Mutations in an antibody Fv modelled against Pasteurellaceae SirA

The starting design was an antibody Fv that lay with its heavy-chain CDR-H3 along the N-terminal strand of its target, the SirA protein from Pasteurellaceae. All structures were predicted, and each mutation's effect was judged from a computed assessment of the interface, with nothing measured. Residues are numbered sequentially along each chain.

Target: MQYRLDLTGYICPLPLLMARQVLDKLEKGAILTLFLNHTSAVTDFVSLCEQQGYQLISTENSADKFILTIKK

Starting design: VH: QVQLQQSGAEVKKPGESLKISCKGSGYSFTSDDIGWVRQMPGKGLEWMGIIDPHHDYIRYSPSFQGQVTISADKSISTAYMQWSSLKASDTAMYYCARVEVEPLSPGIWRLPSDFDIWGQGTMVTVSS VL: DIQMTQSPSTLSASVGDRVTITCRASQSIGSDLAWYQQKPGKAPKLLIYQASNLQSGVPSRFSGSESGTEFTLTISSLQPDDFATYYCQQNSVYPNTFGQGTKLEIK

A model of the two together, with the target as the first chain:
Amino acid sequence: MQYRLDLTGYICPLPLLMARQVLDKLEKGAILTLFLNHTSAVTDFVSLCEQQGYQLISTENSADKFILTIKK
Amino acid sequence: QVQLQQSGAEVKKPGESLKISCKGSGYSFTSDDIGWVRQMPGKGLEWMGIIDPHHDYIRYSPSFQGQVTISADKSISTAYMQWSSLKASDTAMYYCARVEVEPLSPGIWRLPSDFDIWGQGTMVTVSS
Amino acid sequence: DIQMTQSPSTLSASVGDRVTITCRASQSIGSDLAWYQQKPGKAPKLLIYQASNLQSGVPSRFSGSESGTEFTLTISSLQPDDFATYYCQQNSVYPNTFGQGTKLEIK
């Protein structure tokens, strides 16, 4: 199942905490696309994936947002 | 009723540009994705890419990355596919299709189905 | 990329037959599989989503099932309207690859 989560309205540390809570509730194998504003540190999400055993499929930097894709 | 209306058939020569359209009606255009599918004559279906008009989020199949441009104009509920220089191998039927996006809560969506509504197709013929 | 392998490529059957079409994913996709029907000169039509959920307006003789990376479309009693080409598609990760198709022909 693919999911999308828009966190562009939030500032650190809320995006990381909210993403963690959503991922905890999703089924194994779920694909989550995150939309983040540029105040977020992408490295925090890399660390989250490493710690939890999630797969970080892609990161993208556009003019107004970061876009991350995670497989649970 | 939800409908996707595609632009009419095109006959082109190699090297020409082309922009084809897919107009959505009967639903909120920015609420769902539009995907594009190629079908070469007598062949199967090929996933080309998608656009989420709300986030301006676009993904291409690696086979089509750099070969076409997917875009949308939200003000007229229309998605586009565009070639800068057509090749004879671009001769095919091109479909647009909607991917239903289900809101779960504010800022969270899921995609429970894939292409639930299809356009009628745009036949593109590229020959000398 | 995830490869989707359909079998058989062509299937001949009679009205009233039970028909099965198989699709295998090259890696785990969970239940993220759709089935489509396409008739000549027409756009594809969604039959099944999330491996086993029947799309609204699709006859109940169509069903989908899964076991590991193998997915099956079943038509319990074939009707004249069911002669078409069938495609599976995974929607787990982009690109959302299609199977090569199965043409269901009248015997």

Heavy G107, W109 and L111 formed backbone hydrogen bonds with target D6, R4 and Q2, respectively. Heavy D33 and D52 made salt bridges to target R4, heavy R59 paired with target E60, and heavy H55 and Y57 rested against target F35. The light chain met target M1, Q2, R4 and I31. Each round began from the best design so far, termed the parent.

Round 1. Heavy I108F and L111Q changed CDR-H3, where I108 had touched target L5 and L111 had lain against target Q2 and R4. Relative to the parent, the pair made the predicted interaction stronger and was carried forward. F108 reached target Y3 and V22 as well as L5, while Q111 kept only the backbone bond to Q2. The ring may have better filled the hydrophobic patch between strand and helix, although neither mutation was tested alone.

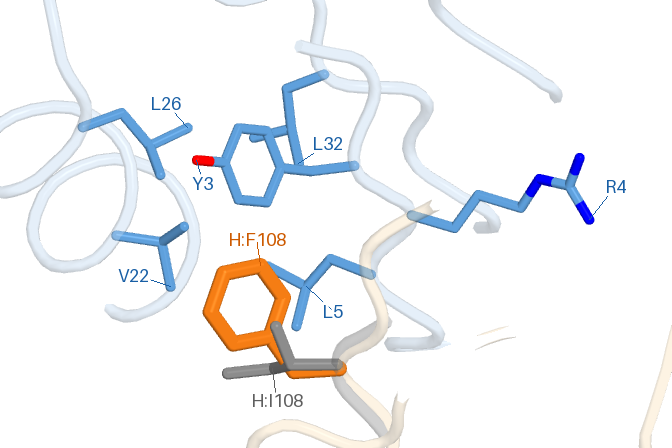
Heavy I108F near target Y3, L5 and V22, with the old side chain gray, the new one orange and target residues blue. Only one of the repeated predictions is pictured each time, with dashes for its possible hydrogen bonds; the discussion ignores those that don't recur across predictions.

Round 2. Light N96Y replaced a CDR-L3 residue that grazed target Q2. Per the model, it probably left recognition intact, and the parent was retained. Y96 hydrogen-bonded to Q2, but the bond brought no evident benefit.

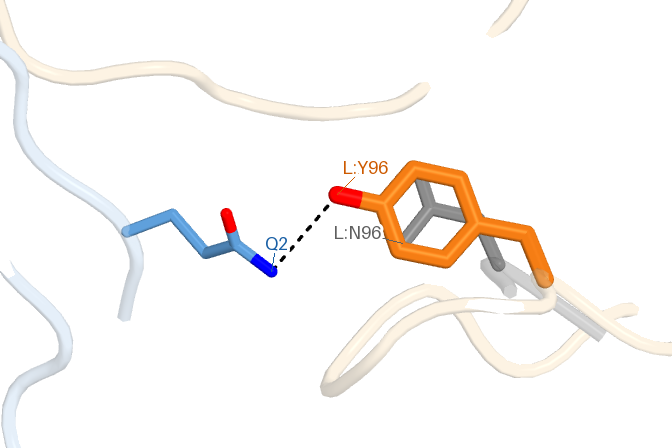
Light N96Y beside target Q2.

Round 3. Heavy L104M, F108L and R110F altered CDR-H3 residues that all contacted target Y3, with F108 also touching L5 and V22, and R110 touching M1. Together they greatly weakened the predicted association and were discarded. M104 and F110 kept the same partners, whereas L108 lost Y3. Poorer filling of the patch and removal of the arginine's charge could both have contributed.

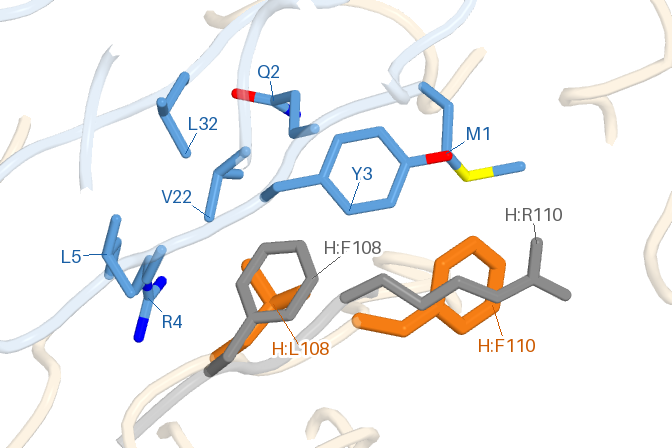
Heavy F108L and R110F near target M1, Y3, L5 and V22.

Round 4. Heavy S31D added a negative charge at a CDR-H1 position with no persistent target contact. The computed interaction was neither stronger nor weaker, so the parent stood. D31 also stayed clear of the target, presumably too distant to matter.

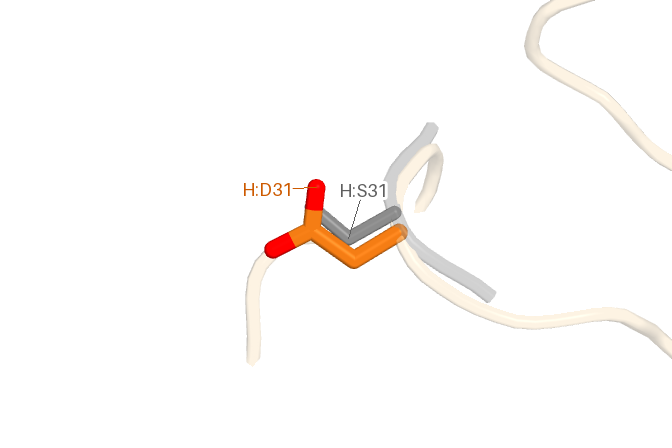
Heavy S31D, with no target residue near enough to be drawn.

Round 5. Heavy R110I replaced the arginine lying against target M1 and Y3. Per the model, it probably impaired recognition, and it was not kept. I110 touched both residues, so the contacts did not explain the decline. Arginine's reach or charge may have suited this site better than a short, branched hydrocarbon.

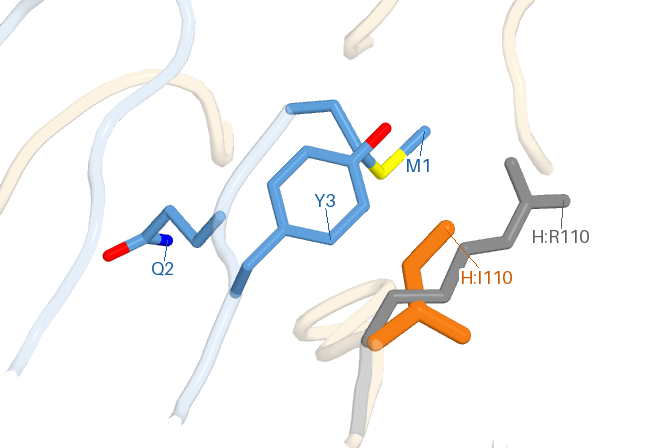
Heavy R110I beside target M1, Q2 and Y3.

Round 6. Heavy F108Y added a hydroxyl to the ring contacting target Y3, L5 and V22. This weakened the predicted association, and the parent was retained. Y108 had the same partners, but its hydroxyl may have been crowded or poorly solvated in these largely nonpolar surroundings.

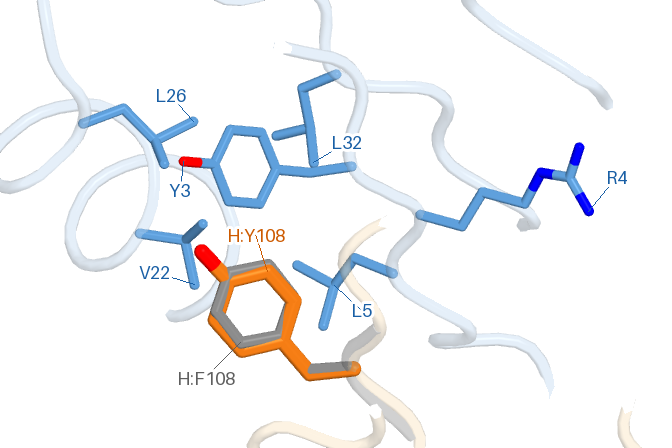
Heavy F108Y among target Y3, L5, V22, L26 and L32.

Round 7. Heavy G107N placed a side chain on a CDR-H3 residue bonded to target D6 through its backbone alone. The mutation made the predicted interaction stronger and entered the parent. N107 kept that bond, leaned against D6 and added a hydrogen bond to the D6 backbone. Its small amide probably helped secure this end of the strand pairing.

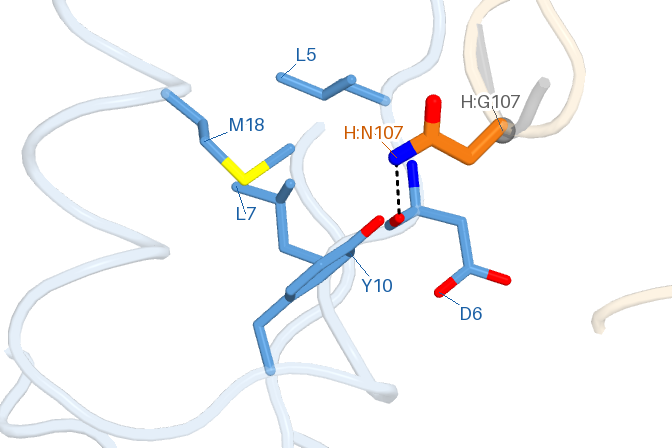
Heavy G107N near target D6, L7 and Y10.

Round 8. Heavy W109Y and R110N shortened two CDR-H3 side chains, which had covered target R4 and D6, and target M1 and Y3, respectively. Per the model, the pair probably impaired recognition, and it was set aside. Y109 held R4 but lost D6, N110 lost M1, and heavy N107 no longer leaned against D6. The smaller residues apparently covered less of the strand.

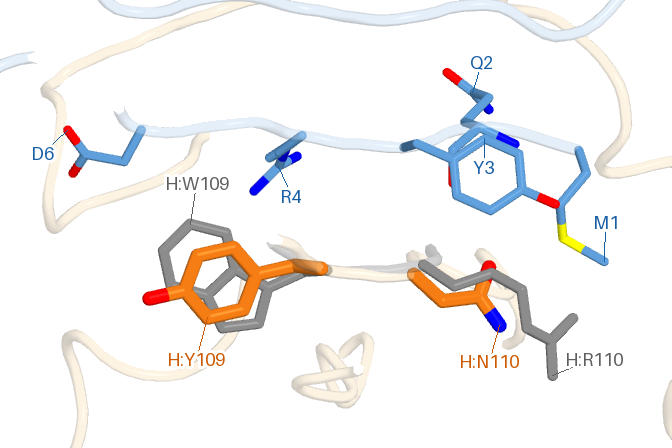
Heavy W109Y and R110N along target M1, Y3, R4 and D6.

Round 9. Heavy D114G was combined with light N91D and N96Y. D114 had no lasting target contact, and both asparagines only skimmed target Q2 in this parent. The set left the predicted association essentially unaltered and was not adopted. The new residues remained just as peripheral, which may explain the indifference, although light S92 gained a backbone hydrogen bond to Q2.

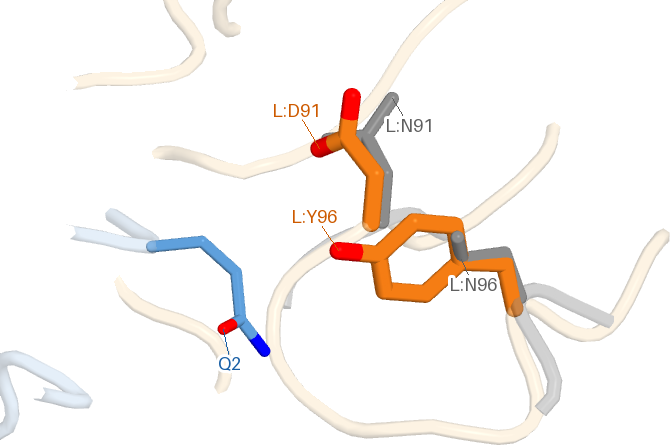
Light N91D and N96Y beside target Q2.

Round 10. Heavy D33Y and Y57R were introduced with light S92Q. D33 had formed a salt bridge with target R4, Y57 had covered target R4, T33, F35 and I67, and S92 had brushed target Q2 and I31. The predicted interaction became much weaker, and the parent stood. Y33 touched and hydrogen-bonded to R4, while heavy D52 lost its close packing there. R57 paired with target E60 but kept only I67 of its former partners, and Q92 touched I31. The new contacts probably could not repay the lost charge pairing at R4 and aromatic cover on the sheet.

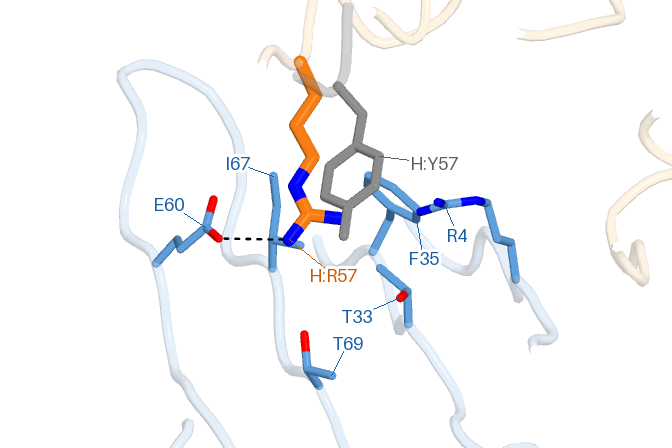
Heavy Y57R near target T33, F35, E60 and I67.

Round 11. Heavy F108W, W109F and R110S changed consecutive residues that had contacted target Y3, L5 and V22; R4 and D6; and M1 and Y3, respectively. Per the model, they probably impaired recognition, and they were dropped. The loop slipped by one residue: W108 took over the D6 backbone bond from heavy N107, F109 occupied the hydrophobic patch, and S110 bonded to the R4 backbone. W108 also reached target L7, Y10 and M18, but this apparently did not offset losing the N107 bonds and the tryptophan over R4.

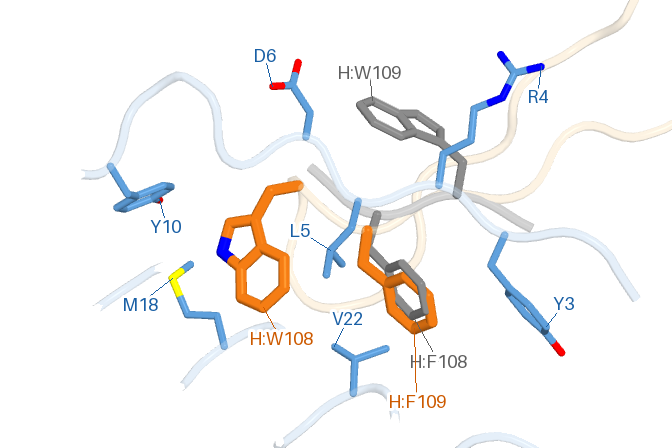
Heavy F108W and W109F near target L5, Y10, M18 and V22.

Round 12. Heavy H55F and W109R replaced the CDR-H2 histidine that hydrogen-bonded to target D6 and the tryptophan covering target R4 and D6. They sharply weakened the predicted association and were not kept. F55 still touched D6 and F35 and kept its backbone bond to target K65, but could not hydrogen-bond through its ring. R109 retained only the backbone bond to R4, and its positive charge may have been unwelcome beside that arginine.

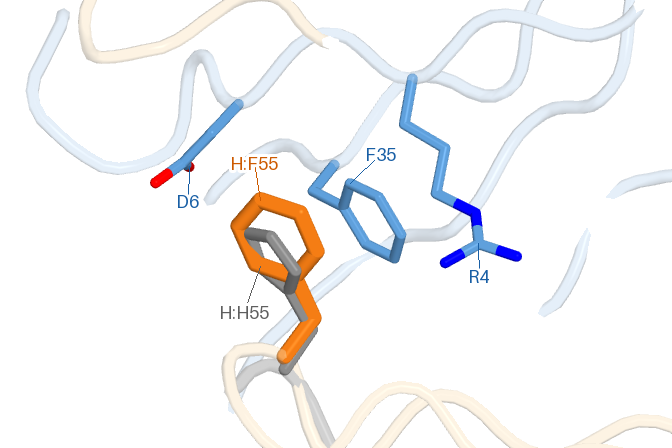
Heavy H55F near target R4, D6 and F35.

Round 13. Heavy P112L was combined with light S92Y and Y94H. P112 had skimmed target M1, S92 had skimmed target Q2 and I31, and Y94 had touched Q2 and hydrogen-bonded to target R4. The set made the predicted interaction stronger and became the parent. Y92 lay against target G29 and I31, hydrogen-bonded to the G29 backbone, and bonded to Q2 through its own backbone. L112 had no stable contact and H94 only brushed Q2, so Y92 was the likeliest contributor, though it was not tested alone.

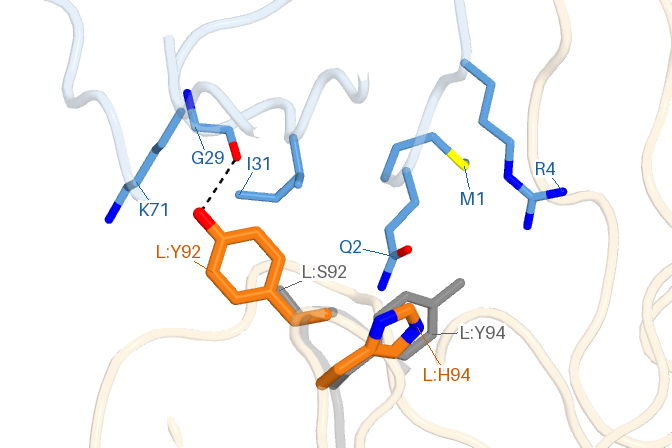
Light S92Y and Y94H near target Q2, R4, G29 and I31.

Round 14. Heavy R59I and F108L replaced an arginine that by then had no persistent target contact and the ring touching target Y3, L5 and V22. Per the model, they probably impaired recognition, and the parent was retained. I59 stayed off the target, and L108 again lost Y3, suggesting that leucine underfilled the patch. Nearby contacts shifted: heavy N107 exchanged packing against target D6 for a hydrogen bond to Y10, and light H94 replaced Y92 in bonding to target Q2.

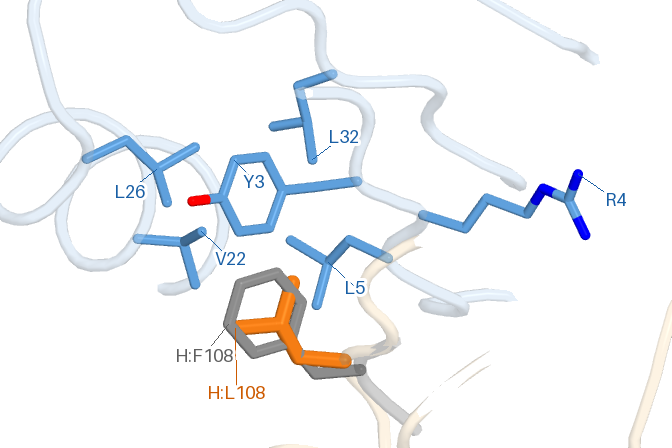
Heavy F108L near target Y3, L5 and V22.

Round 15. Heavy V101T made a CDR-H3 residue that grazed target R4 more polar. It weakened the predicted association and was discarded. T101 had no stable target contact, while heavy Q111 gained contact with target Q2. These small changes offered little explanation, although the valine may have supported the loop's shape.

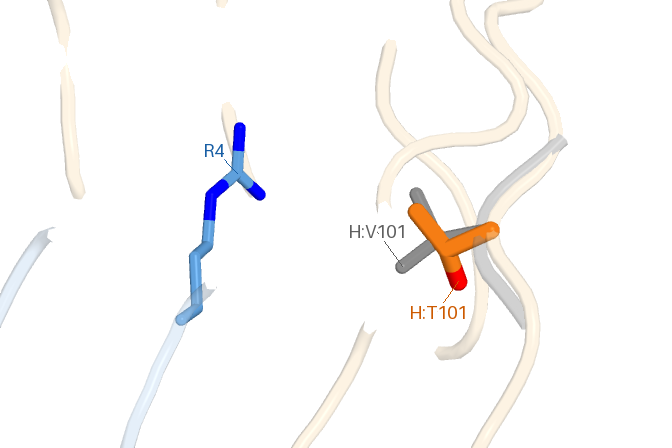
Heavy V101T near target R4.

Round 16. Heavy Y57G and N107L were introduced with light Y92R. The original residues had engaged target T33, F35 and I67; D6; and Q2, G29 and I31, respectively. The predicted interaction was far weaker, and the parent stood. G57 left the sheet uncovered, L107 touched target Y10 but kept only the backbone pairing with D6, and R92 lost the tyrosine's contacts and approached the like charge of target K71. Light D32 and V93 also released target M1 and I31. Any of these losses could have contributed.

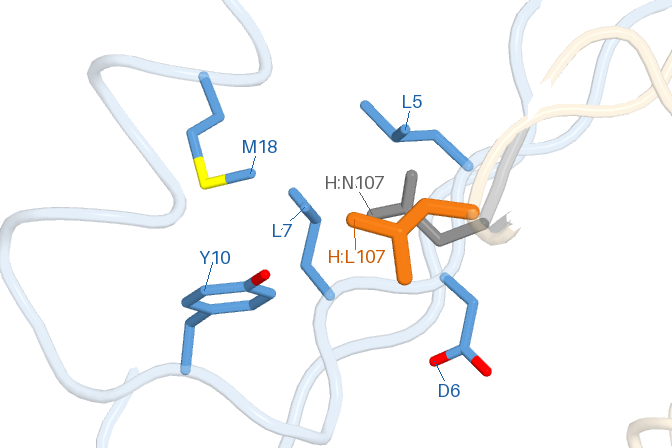
Heavy N107L near target D6, L7 and Y10.

Round 17. Light N96Y was made in the current parent, where N96 again skimmed target Q2. Per the model, it probably left recognition intact, and it was not adopted. Y96 made only slight contact with Q2, and light N91 lost its backbone bond to that residue. Position 96 appeared to contribute little.

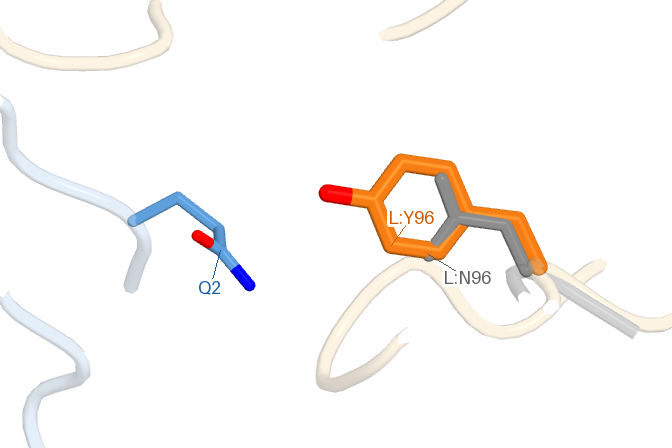
Light N96Y beside target Q2.

The best design overall came from round 13 and carried heavy G107N, I108F, L111Q and P112L with light S92Y and Y94H. Its interface was modelled with confidence, and its predicted binding was far better than that of the starting design.

Final design: VH: QVQLQQSGAEVKKPGESLKISCKGSGYSFTSDDIGWVRQMPGKGLEWMGIIDPHHDYIRYSPSFQGQVTISADKSISTAYMQWSSLKASDTAMYYCARVEVEPLSPNFWRQLSDFDIWGQGTMVTVSS VL: DIQMTQSPSTLSASVGDRVTITCRASQSIGSDLAWYQQKPGKAPKLLIYQASNLQSGVPSRFSGSESGTEFTLTISSLQPDDFATYYCQQNYVHPNTFGQGTKLEIK

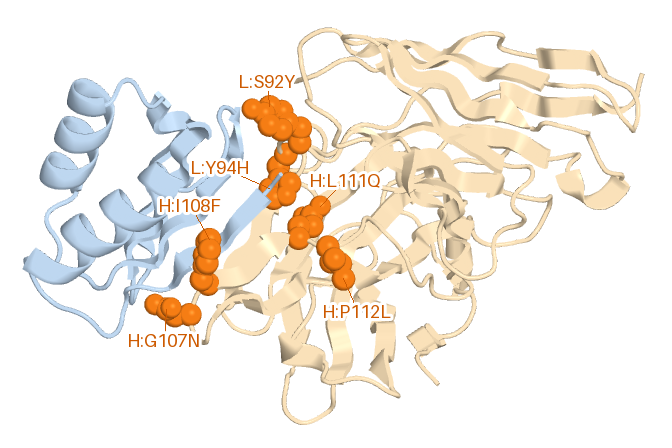
The final complex, with the target pale blue, the binder pale orange and side chains that differ from the start shown as orange spheres.

The predictions favored a CDR-H3 paired through heavy 107, 109 and 111 with the backbone of target D6, R4 and Q2. Single mutations supported asparagine over glycine at heavy 107, phenylalanine over tyrosine at heavy 108 in the Y3, L5 and V22 patch, arginine over isoleucine at heavy 110, and valine over threonine at heavy 101. Evidence from combined mutations and modelled contacts was less direct. It favored acids at heavy 33 and 52 and tryptophan at heavy 109 around target R4, histidine at heavy 55 for target D6, tyrosine at heavy 57 over target T33, F35 and I67, and tyrosine at light 92 against target G29 and I31. The predictions argued against sets that put leucine or tryptophan at heavy 108, shifted the loop's register, stripped away aromatic cover, or brought positive charge near target R4 or K71. The changes tried at heavy 31 and 114 and light 91 and 96 offered no predicted gain.